Researcher: The target is a CBM-cenC domain-containing protein from Chloroflexota: MPAPSPTATDTPAPSPTTNPTDTPIPQPPPSGSLIQNGGFEQGADPWQESSANGYEIVDSTNPHSGQYSAYLCGYSSCDDSISQDITVPSGSGTITVSYWWYGYTTRTAHSCRDALTVALLDSNGSVIGKLQHSCNTDAKNSWQQVSFDVTSKLSNYAGQTVTLLFNGRTASSSSVTSVFFVDDVAVSG

The starting design is an 86-residue minibinder: MIIIHIKSAEGRILGLRPVRNPEREAEEAIEDLLEQVEAPDPKGPLSLHVGPDSDEEAAEELALRIIESFAEAGLPISDYSVKMRR

Modelled complex:
């Protein structure tokens, strides 16, 4: 039996998660995401915003966490989007897209007139896979968390750039419409 | 276009009303918002988003008219904001 070394060297691996200043600061979205600025707290960059009527999408009207979220629509004949390019990992791990969304509608129609569509697009803008298509009839006036395993959808895209797109569209109307909010977007892989 | 939002103190959306012409639509918009917002207590913030074809001064006037009408209806709104978007 070897004499035990008096040198105790096995300190548990430290958790170097924070600097010495552990003051309360609004937490950023979970680190390790392939999406930058998923909580929208840093303004729009690097998200690409598009609005047929010239609205900025990152907005402070209805955040899930922090001060900001993505605001899509809230007016008739809307075509509003926010998107970000991601590079698909080359590893064999699971790729998951998650976010919170909130739908509110003043429309009473029983048909789909207004919709939130969430999709992955290839470099030509073609749909690789649709993650969500929710209508005015699906609006719950509350924050809903969703999570999608997109590994199989992206199986042929390792190392390539794909786009995560959130799009809102609303039909024409004089006074009724829908609004969709998105916050705390993360892509793990 | 001016987009009007009213929220409860808990952060739920209680009212949503887009307005293209505030001078012509103000009374109808206020009536619609009063119908959407039953008597929840307390009221949260009012916010107006002002698109590129709309006037910030008209949105401020509309916000104050909404607040006054809601107060007369017993539904006071504690604060408001007008946001230029574009």
């Amino acid at each position: 039996m070897p004499a035990p070394s008096p040198t105790a060297t096995d300190t548990p691996a430290p958790s170097p998660t924070t600097n010495p200043t552990d003051t309360p600061i609004p937490q950023p979205p979970p680190s390790g995401s392939l999406i930058q600025n998923g909580g929208f707290e840093q303004g729009a960059d690097p998200w690409q915003e598009s609005s047929a009527n010239g609205y900025e999408i990152v907005d402070s009207t209805n955040p899930h966490s922090g001060q900001y979220s993505a605001y899509l629509c809230g007016y008739s004949s809307c075509d509003d989007s926010i998107s970000q390019d991601i590079t698909v990992p080359s590893g064999s791990g699971t790729i998951t897209v998650s976010y919170w969304w909130y739908g509110y509608t003043t429309r009473t129609a029983h048909s789909c007139r207004d919709a939130l569509t969430v999709a992955l697009l290839d470099s030509n803008g073609s749909v690789i896979g649709k993650l969500q298509h929710s209508c005015n009839t699906d609006a719950k006036n509350s924050w809903q968390q969703v999570s999608f395993d997109v590994t199989s959808k992206l199986s042929n895209y390792a190392g390539q750039t794909v786009t995560l797109l959130f799009n809102g569209r609303t039909a024409s109307s004089s006074s009724v419409t829908s609004v969709f909010f998105v916050d705390d977007v993360a892509v793990s892989g | 276009m001016i987009i009007i939002h009213i929220k409860s103190a808990e952060g739920r959306i209680l009212g949503l009303r887009p307005v293209r012409n505030p001078e012509r639509e103000a009374e109808e918009a206020i009536e619609d918002l009063l119908e959407q917002v039953e008597a929840p207590d307390p009221k949260g913030p009012l916010s107006l988003h002002v698109g590129p074809d709309s006037d910030e001064e008209a949105a401020e006037e509309l916000a104050l008219r909404i607040i006054e009408s809601f107060a007369e209806a017993g539904l006071p709104i504690s604060d408001y904001s007008v946001k230029m978007r574009r």

Where do they meet?

Modeller: The binder's strands and loops lie against a target surface rich in aromatics, including Y55, Y71, Y75, Y102, Y104 and F181, with polar and acidic residues nearby. All structures and binding outcomes here are computed predictions, not measurements.

Researcher: What about changing the binder's L to E at position 16, R to K at 20 and R to L at 85?

Modeller: This mutant is predicted to bind far worse, with no reliable placement on the target. Originally, strand residue L16 nestles against target G74, Y104, T177 and V179, R20 hydrogen-bonds to target S76, and R85 pairs with target D59. Burying a charge or losing that salt bridge could each be costly.

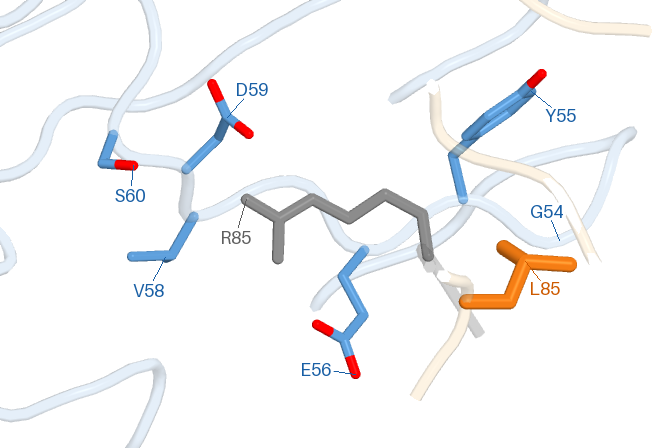
R to L at position 85, overlaid on the earlier pose near target Y55 and D59, with the old side chain gray, the new orange and target residues blue. Here and below, any dashes link polar atoms that lie close in one sampled model; only those that persist from model to model count as bonds in the text.

Researcher: And L to F at position 16, with P to N at 18?

Modeller: It is a much poorer predicted binder. F16 keeps leucine's partners and adds target T106, but N18 trades proline's packing against target Y75 and T177 for a backbone hydrogen bond to G74. Binder I3, H5 and R17 also lose contacts, suggesting a disturbed fit.

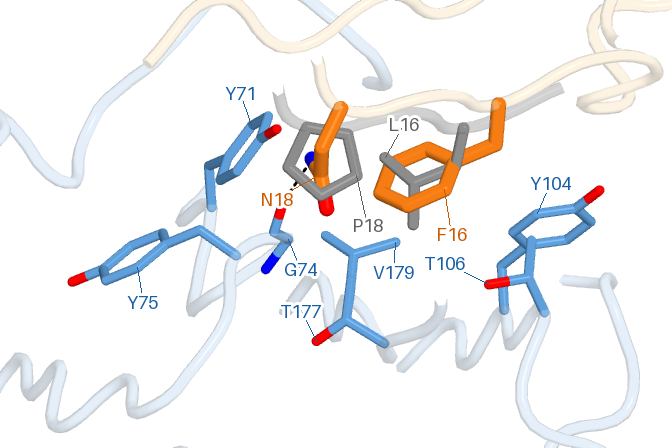
L to F at position 16 and P to N at 18, near target Y75, Y104 and T177.

Researcher: How about I to F at position 13, S to R at 81 and K to H at 83?

Modeller: These are predicted to strengthen binding, giving a new running best. In a shifted pose, loop residue F13 still meets target Y102, Y104 and F181, plausible partners for a ring, and adds N62, though a backbone bond to Y102 goes. R81 gains hydrogen bonds to target S60, while H83 loses lysine's. No mutation can be credited alone.

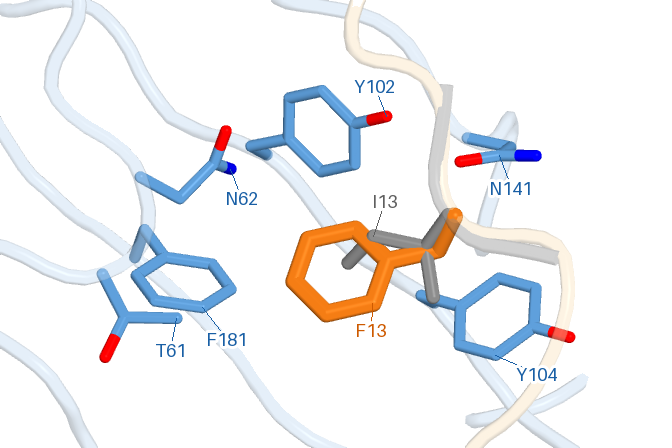
I to F at position 13 near target Y102, Y104 and F181, with the old binder overlaid on the new pose.

Researcher: What of H to L at position 5, with R to K at 86?

Modeller: The pair is expected to help, and is carried forward. On the first strand, L5 gives up histidine's contact with target T61 and hydrogen bond to Y71, but still packs against that ring. Terminal K86 newly contacts target E56. Nonpolar packing may suffice at 5, though either mutation could supply the gain.

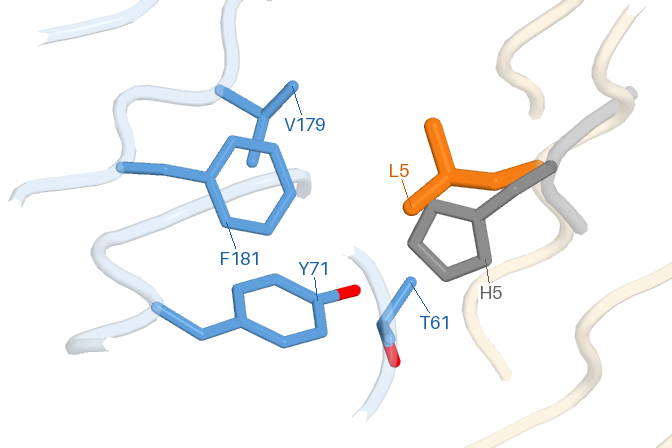
H to L at position 5, beside target T61 and Y71.

Researcher: Then L to A at position 5, with R to T at 81?

Modeller: Binding is predicted to weaken sharply. A5 no longer reaches target Y71, and T81 loses the hydrogen bond to target S60. Alanine probably leaves a gap that leucine fills.

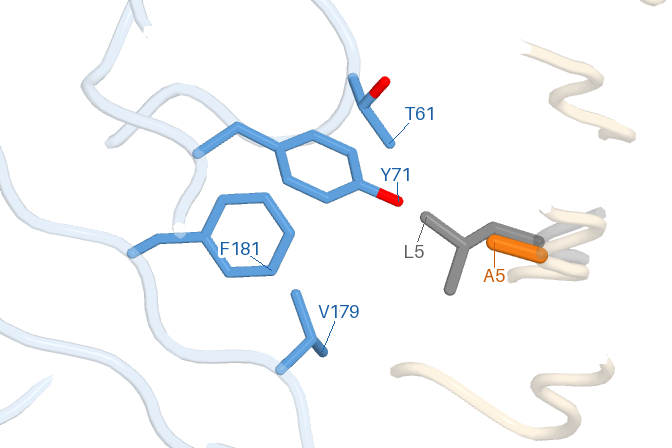
L to A at position 5, near target Y71 and F181.

Researcher: Take F to L at position 13, P to G at 76 and R to K at 81.

Modeller: That mutant is predicted to bind worse. L13 keeps target Y102 and Y104 but loses N62 and F181, so the larger ring may fit better. K81 only grazes target S60, and position 76 makes no lasting contact either way.

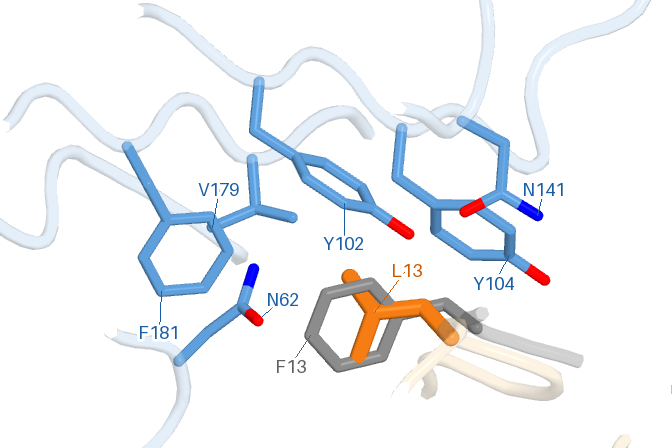
F to L at position 13, among target N62, Y102, Y104 and F181.

Researcher: What happens with L to N at position 5 and R to E at 81?

Modeller: They are expected to hurt badly. The pose changes, with N5 hydrogen-bonding to the backbone of target T61 instead of packing on Y71, and E81 leaving target S60. A small polar group seems a poor cover for the tyrosine, and glutamate may be unwelcome on this acidic target.

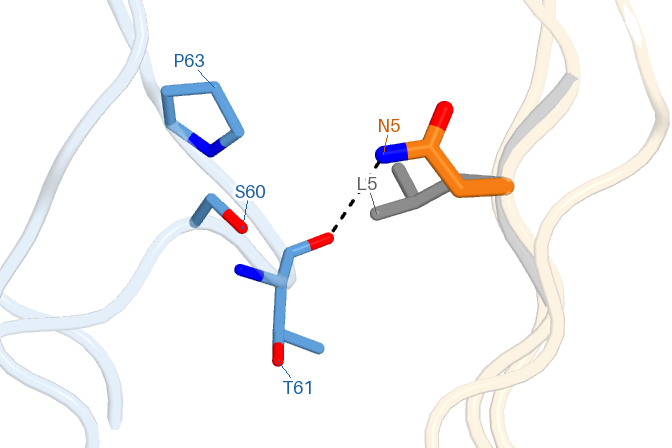
L to N at position 5 near target S60 and T61, with the old binder overlaid on the new pose.

Researcher: And R to K at position 12, with L to R at 16?

Modeller: A far poorer predicted binder results, without a dependable pose. In the running best, loop residue R12 hydrogen-bonds to the backbone of target N141. The more drastic change is at 16, where a long, charged side chain probably fits poorly against target G74 and Y104.

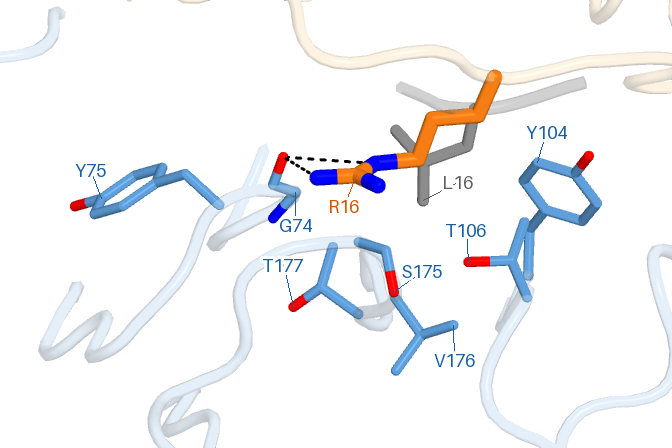
L to R at position 16, near target G74, Y104 and T177.

Researcher: What about Y to L at position 80 and R to H at 81?

Modeller: These are predicted to be harmless, and the running best stays. Strand position 80 has no stable target contact before or after. H81 loses the bond to target S60, so that bond looks dispensable, pointing more towards positions 5 and 13 in the earlier losses.

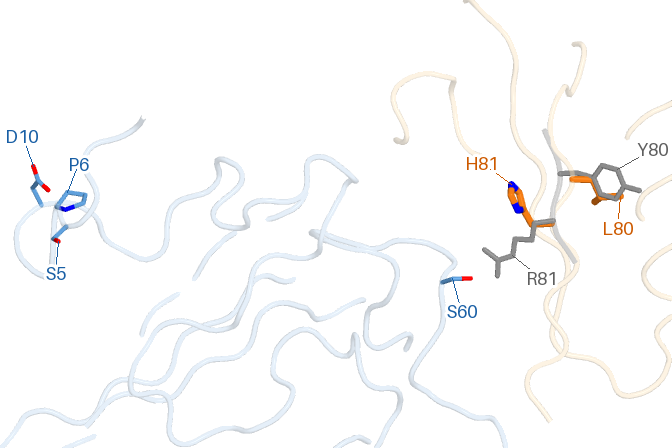
Y to L at position 80 and R to H at 81, near target P6 and S60.

Researcher: How do L to Q at position 16 and R to K at 17 fare?

Modeller: The mutant is predicted to bind much worse. Q16 retains target Y104 and hydrogen-bonds to T177's backbone, but loses G74, S178 and V179. K17 only brushes target S175, where arginine packs. Leucine's shape and nonpolar surface both seem to matter, although position 16 never changes alone.

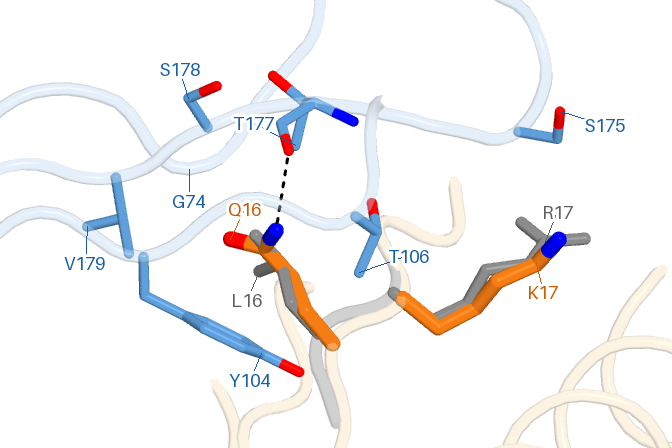
L to Q at position 16 and R to K at 17, near target Y104, S175 and T177.

Researcher: Consider I to H at position 3 and H to R at 83.

Modeller: This is a better predicted binder, and becomes the running best. On the first strand, H3 preserves packing with target Y55, G74 and Y75 while adding hydrogen bonds to Y55 and Y71. Where H83 skims the surface, R83 packs against target Y55 and Y71, bonds to the backbones of Y71 and C73, and forms a salt bridge with D80. Both plausibly contribute by combining packing with polar bonds, despite some contacts lost elsewhere.

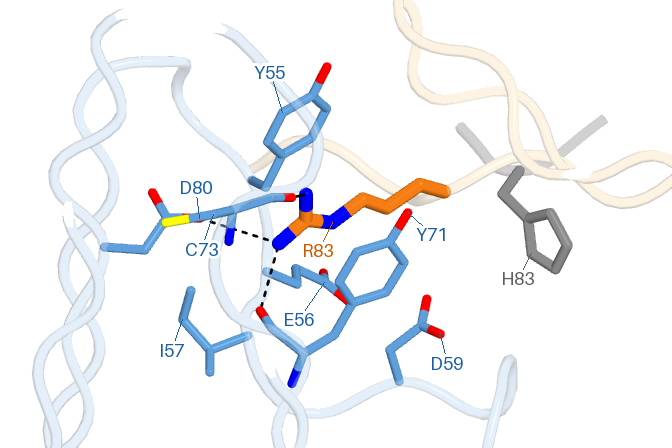
H to R at position 83, among target Y55, Y71, C73 and D80.

Researcher: And R to Q at position 12, with H to F at 49?

Modeller: Predicted binding is about the same, so neither is kept. Q12 replaces packing on target N141 with a hydrogen bond to its backbone. Strand residue F49 rests on target T61, as histidine does.

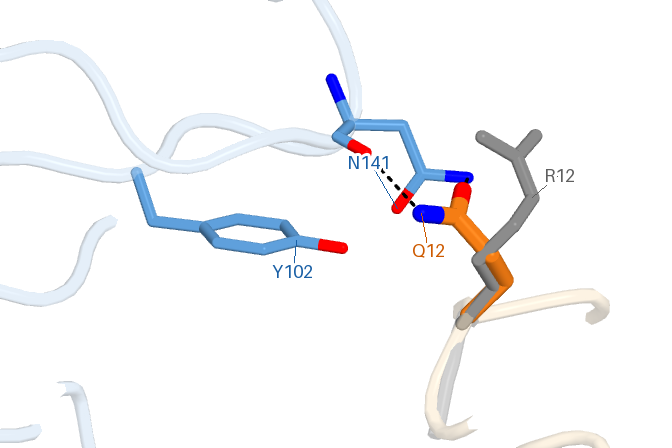
R to Q at position 12, beside target Y102 and N141.

Researcher: What about S to K at position 8, L to V at 14 and H to F at 49?

Modeller: This combination is predicted to be harmful. V14 loses leucine's backbone hydrogen bond to target Y104, and binder L5 loses target Y71, which F49 now touches. K8, like serine, makes no lasting contact. Since F49 is tolerated in the previous mutant, the disturbed strand at 14 is a reasonable suspect.

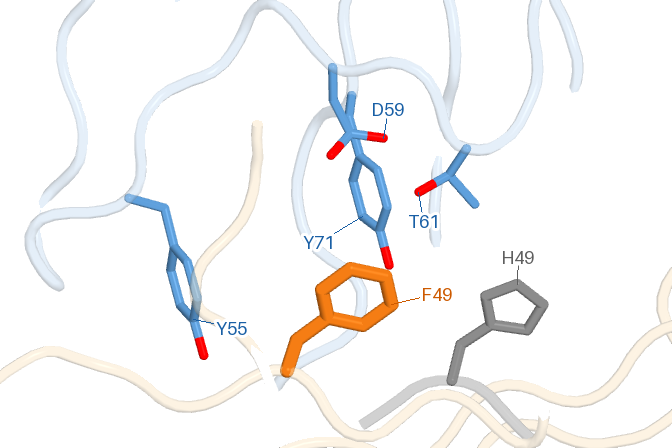
H to F at position 49 near target T61 and Y71, with the old binder overlaid on the new pose.

Researcher: Suppose G to A at position 15 accompanies H to F at 49.

Modeller: They are expected neither to help nor to hurt, and are not adopted. A15 keeps glycine's backbone hydrogen bond to target Y104, so a methyl group apparently fits. F49 again lies against target T61.

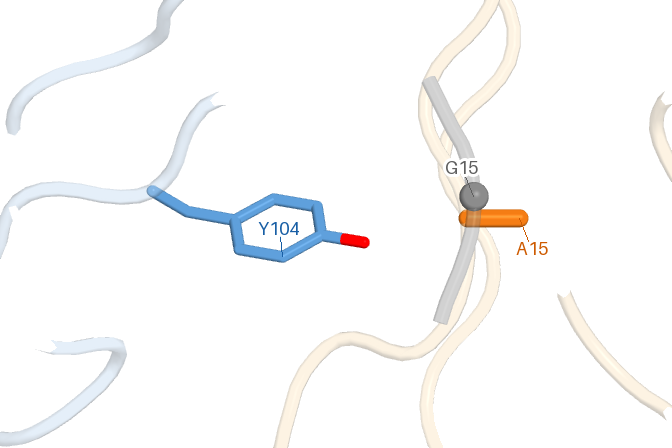
G to A at position 15, beside target Y104.

Researcher: How about P to A at position 18, E to Q at 28 and E to R at 35?

Modeller: The mutant is predicted to bind about as well, leaving the running best unchanged. A18 loses packing on target V176 and T177 but gains a backbone hydrogen bond with S175, perhaps in compensation. Helix positions 28 and 35 make no steady target contact.

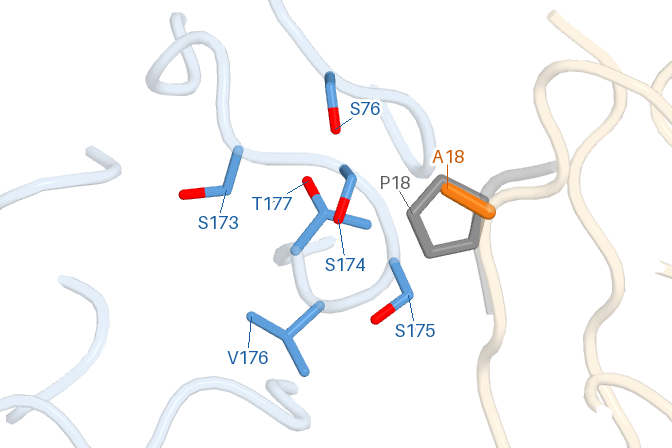
P to A at position 18, near target S175, V176 and T177.

Researcher: And K to L at position 7, with L to F at 14?

Modeller: These are predicted to weaken binding. L7 packs on target N62 but cannot make lysine's hydrogen bond to T61's backbone. F14 keeps its backbone bond to target Y104, yet binder H3 loses its bond to target Y55 and L5 its packing on Y104. Either mutation may unsettle the first strand.

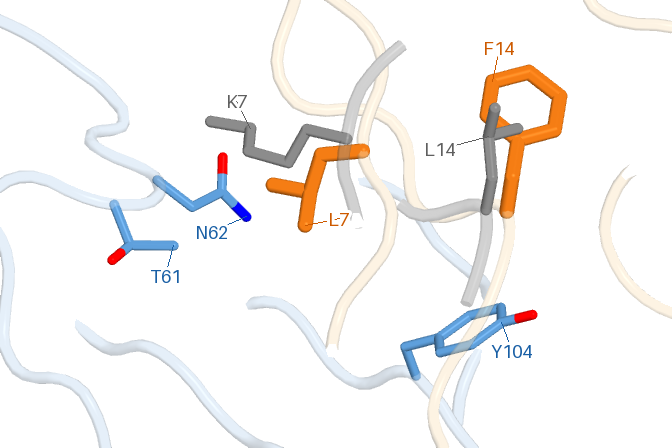
K to L at position 7 and L to F at 14, near target T61, N62 and Y104.

Researcher: What about E to R at position 31 and L to I at 34?

Modeller: Both together are predicted to be harmless, without improving on the running best. These helix positions lie away from the target.

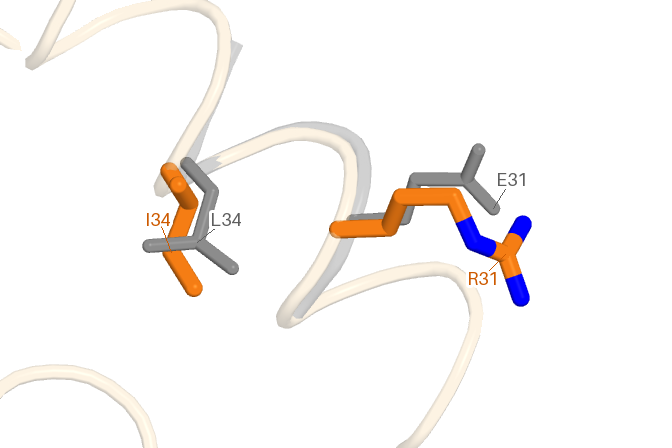
E to R at position 31 and L to I at 34, with no target residue close enough to show.

Researcher: Which design is best overall?

Modeller: The one carrying H3, L5, F13, R81, R83 and K86, predicted to bind far better than the start, with a confidently modelled interface: MIHILIKSAEGRFLGLRPVRNPEREAEEAIEDLLEQVEAPDPKGPLSLHVGPDSDEEAAEELALRIIESFAEAGLPISDYRVRMRK

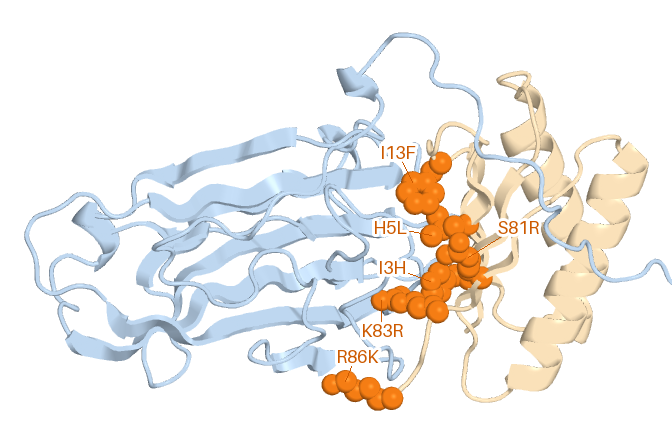
The final complex, with the target pale blue, the binder pale orange and side chains differing from the start as orange spheres.

Researcher: So what does this target want from a binder?

Modeller: The predictions favor well-fitted side chains against its aromatics: leucine at 5 on target Y71, phenylalanine at 13 among Y102, Y104 and F181, and leucine at 16 between G74, Y104 and T177. They also favor packing combined with polar bonds, from histidine at 3 to target Y55 and Y71, and arginine at 83 reaching D80. Lysine at 86 pairs with target E49, while lysine at 7 and the backbone at 14 and 15 supply further hydrogen bonds.

Binder positions 12, 49, 80 and the tested helix sites look more forgiving. The predictions argue against small side chains at 5, charged, polar or bulkier replacements at 16, and substitutions at 14, although every such inference rests on mutations made in combination.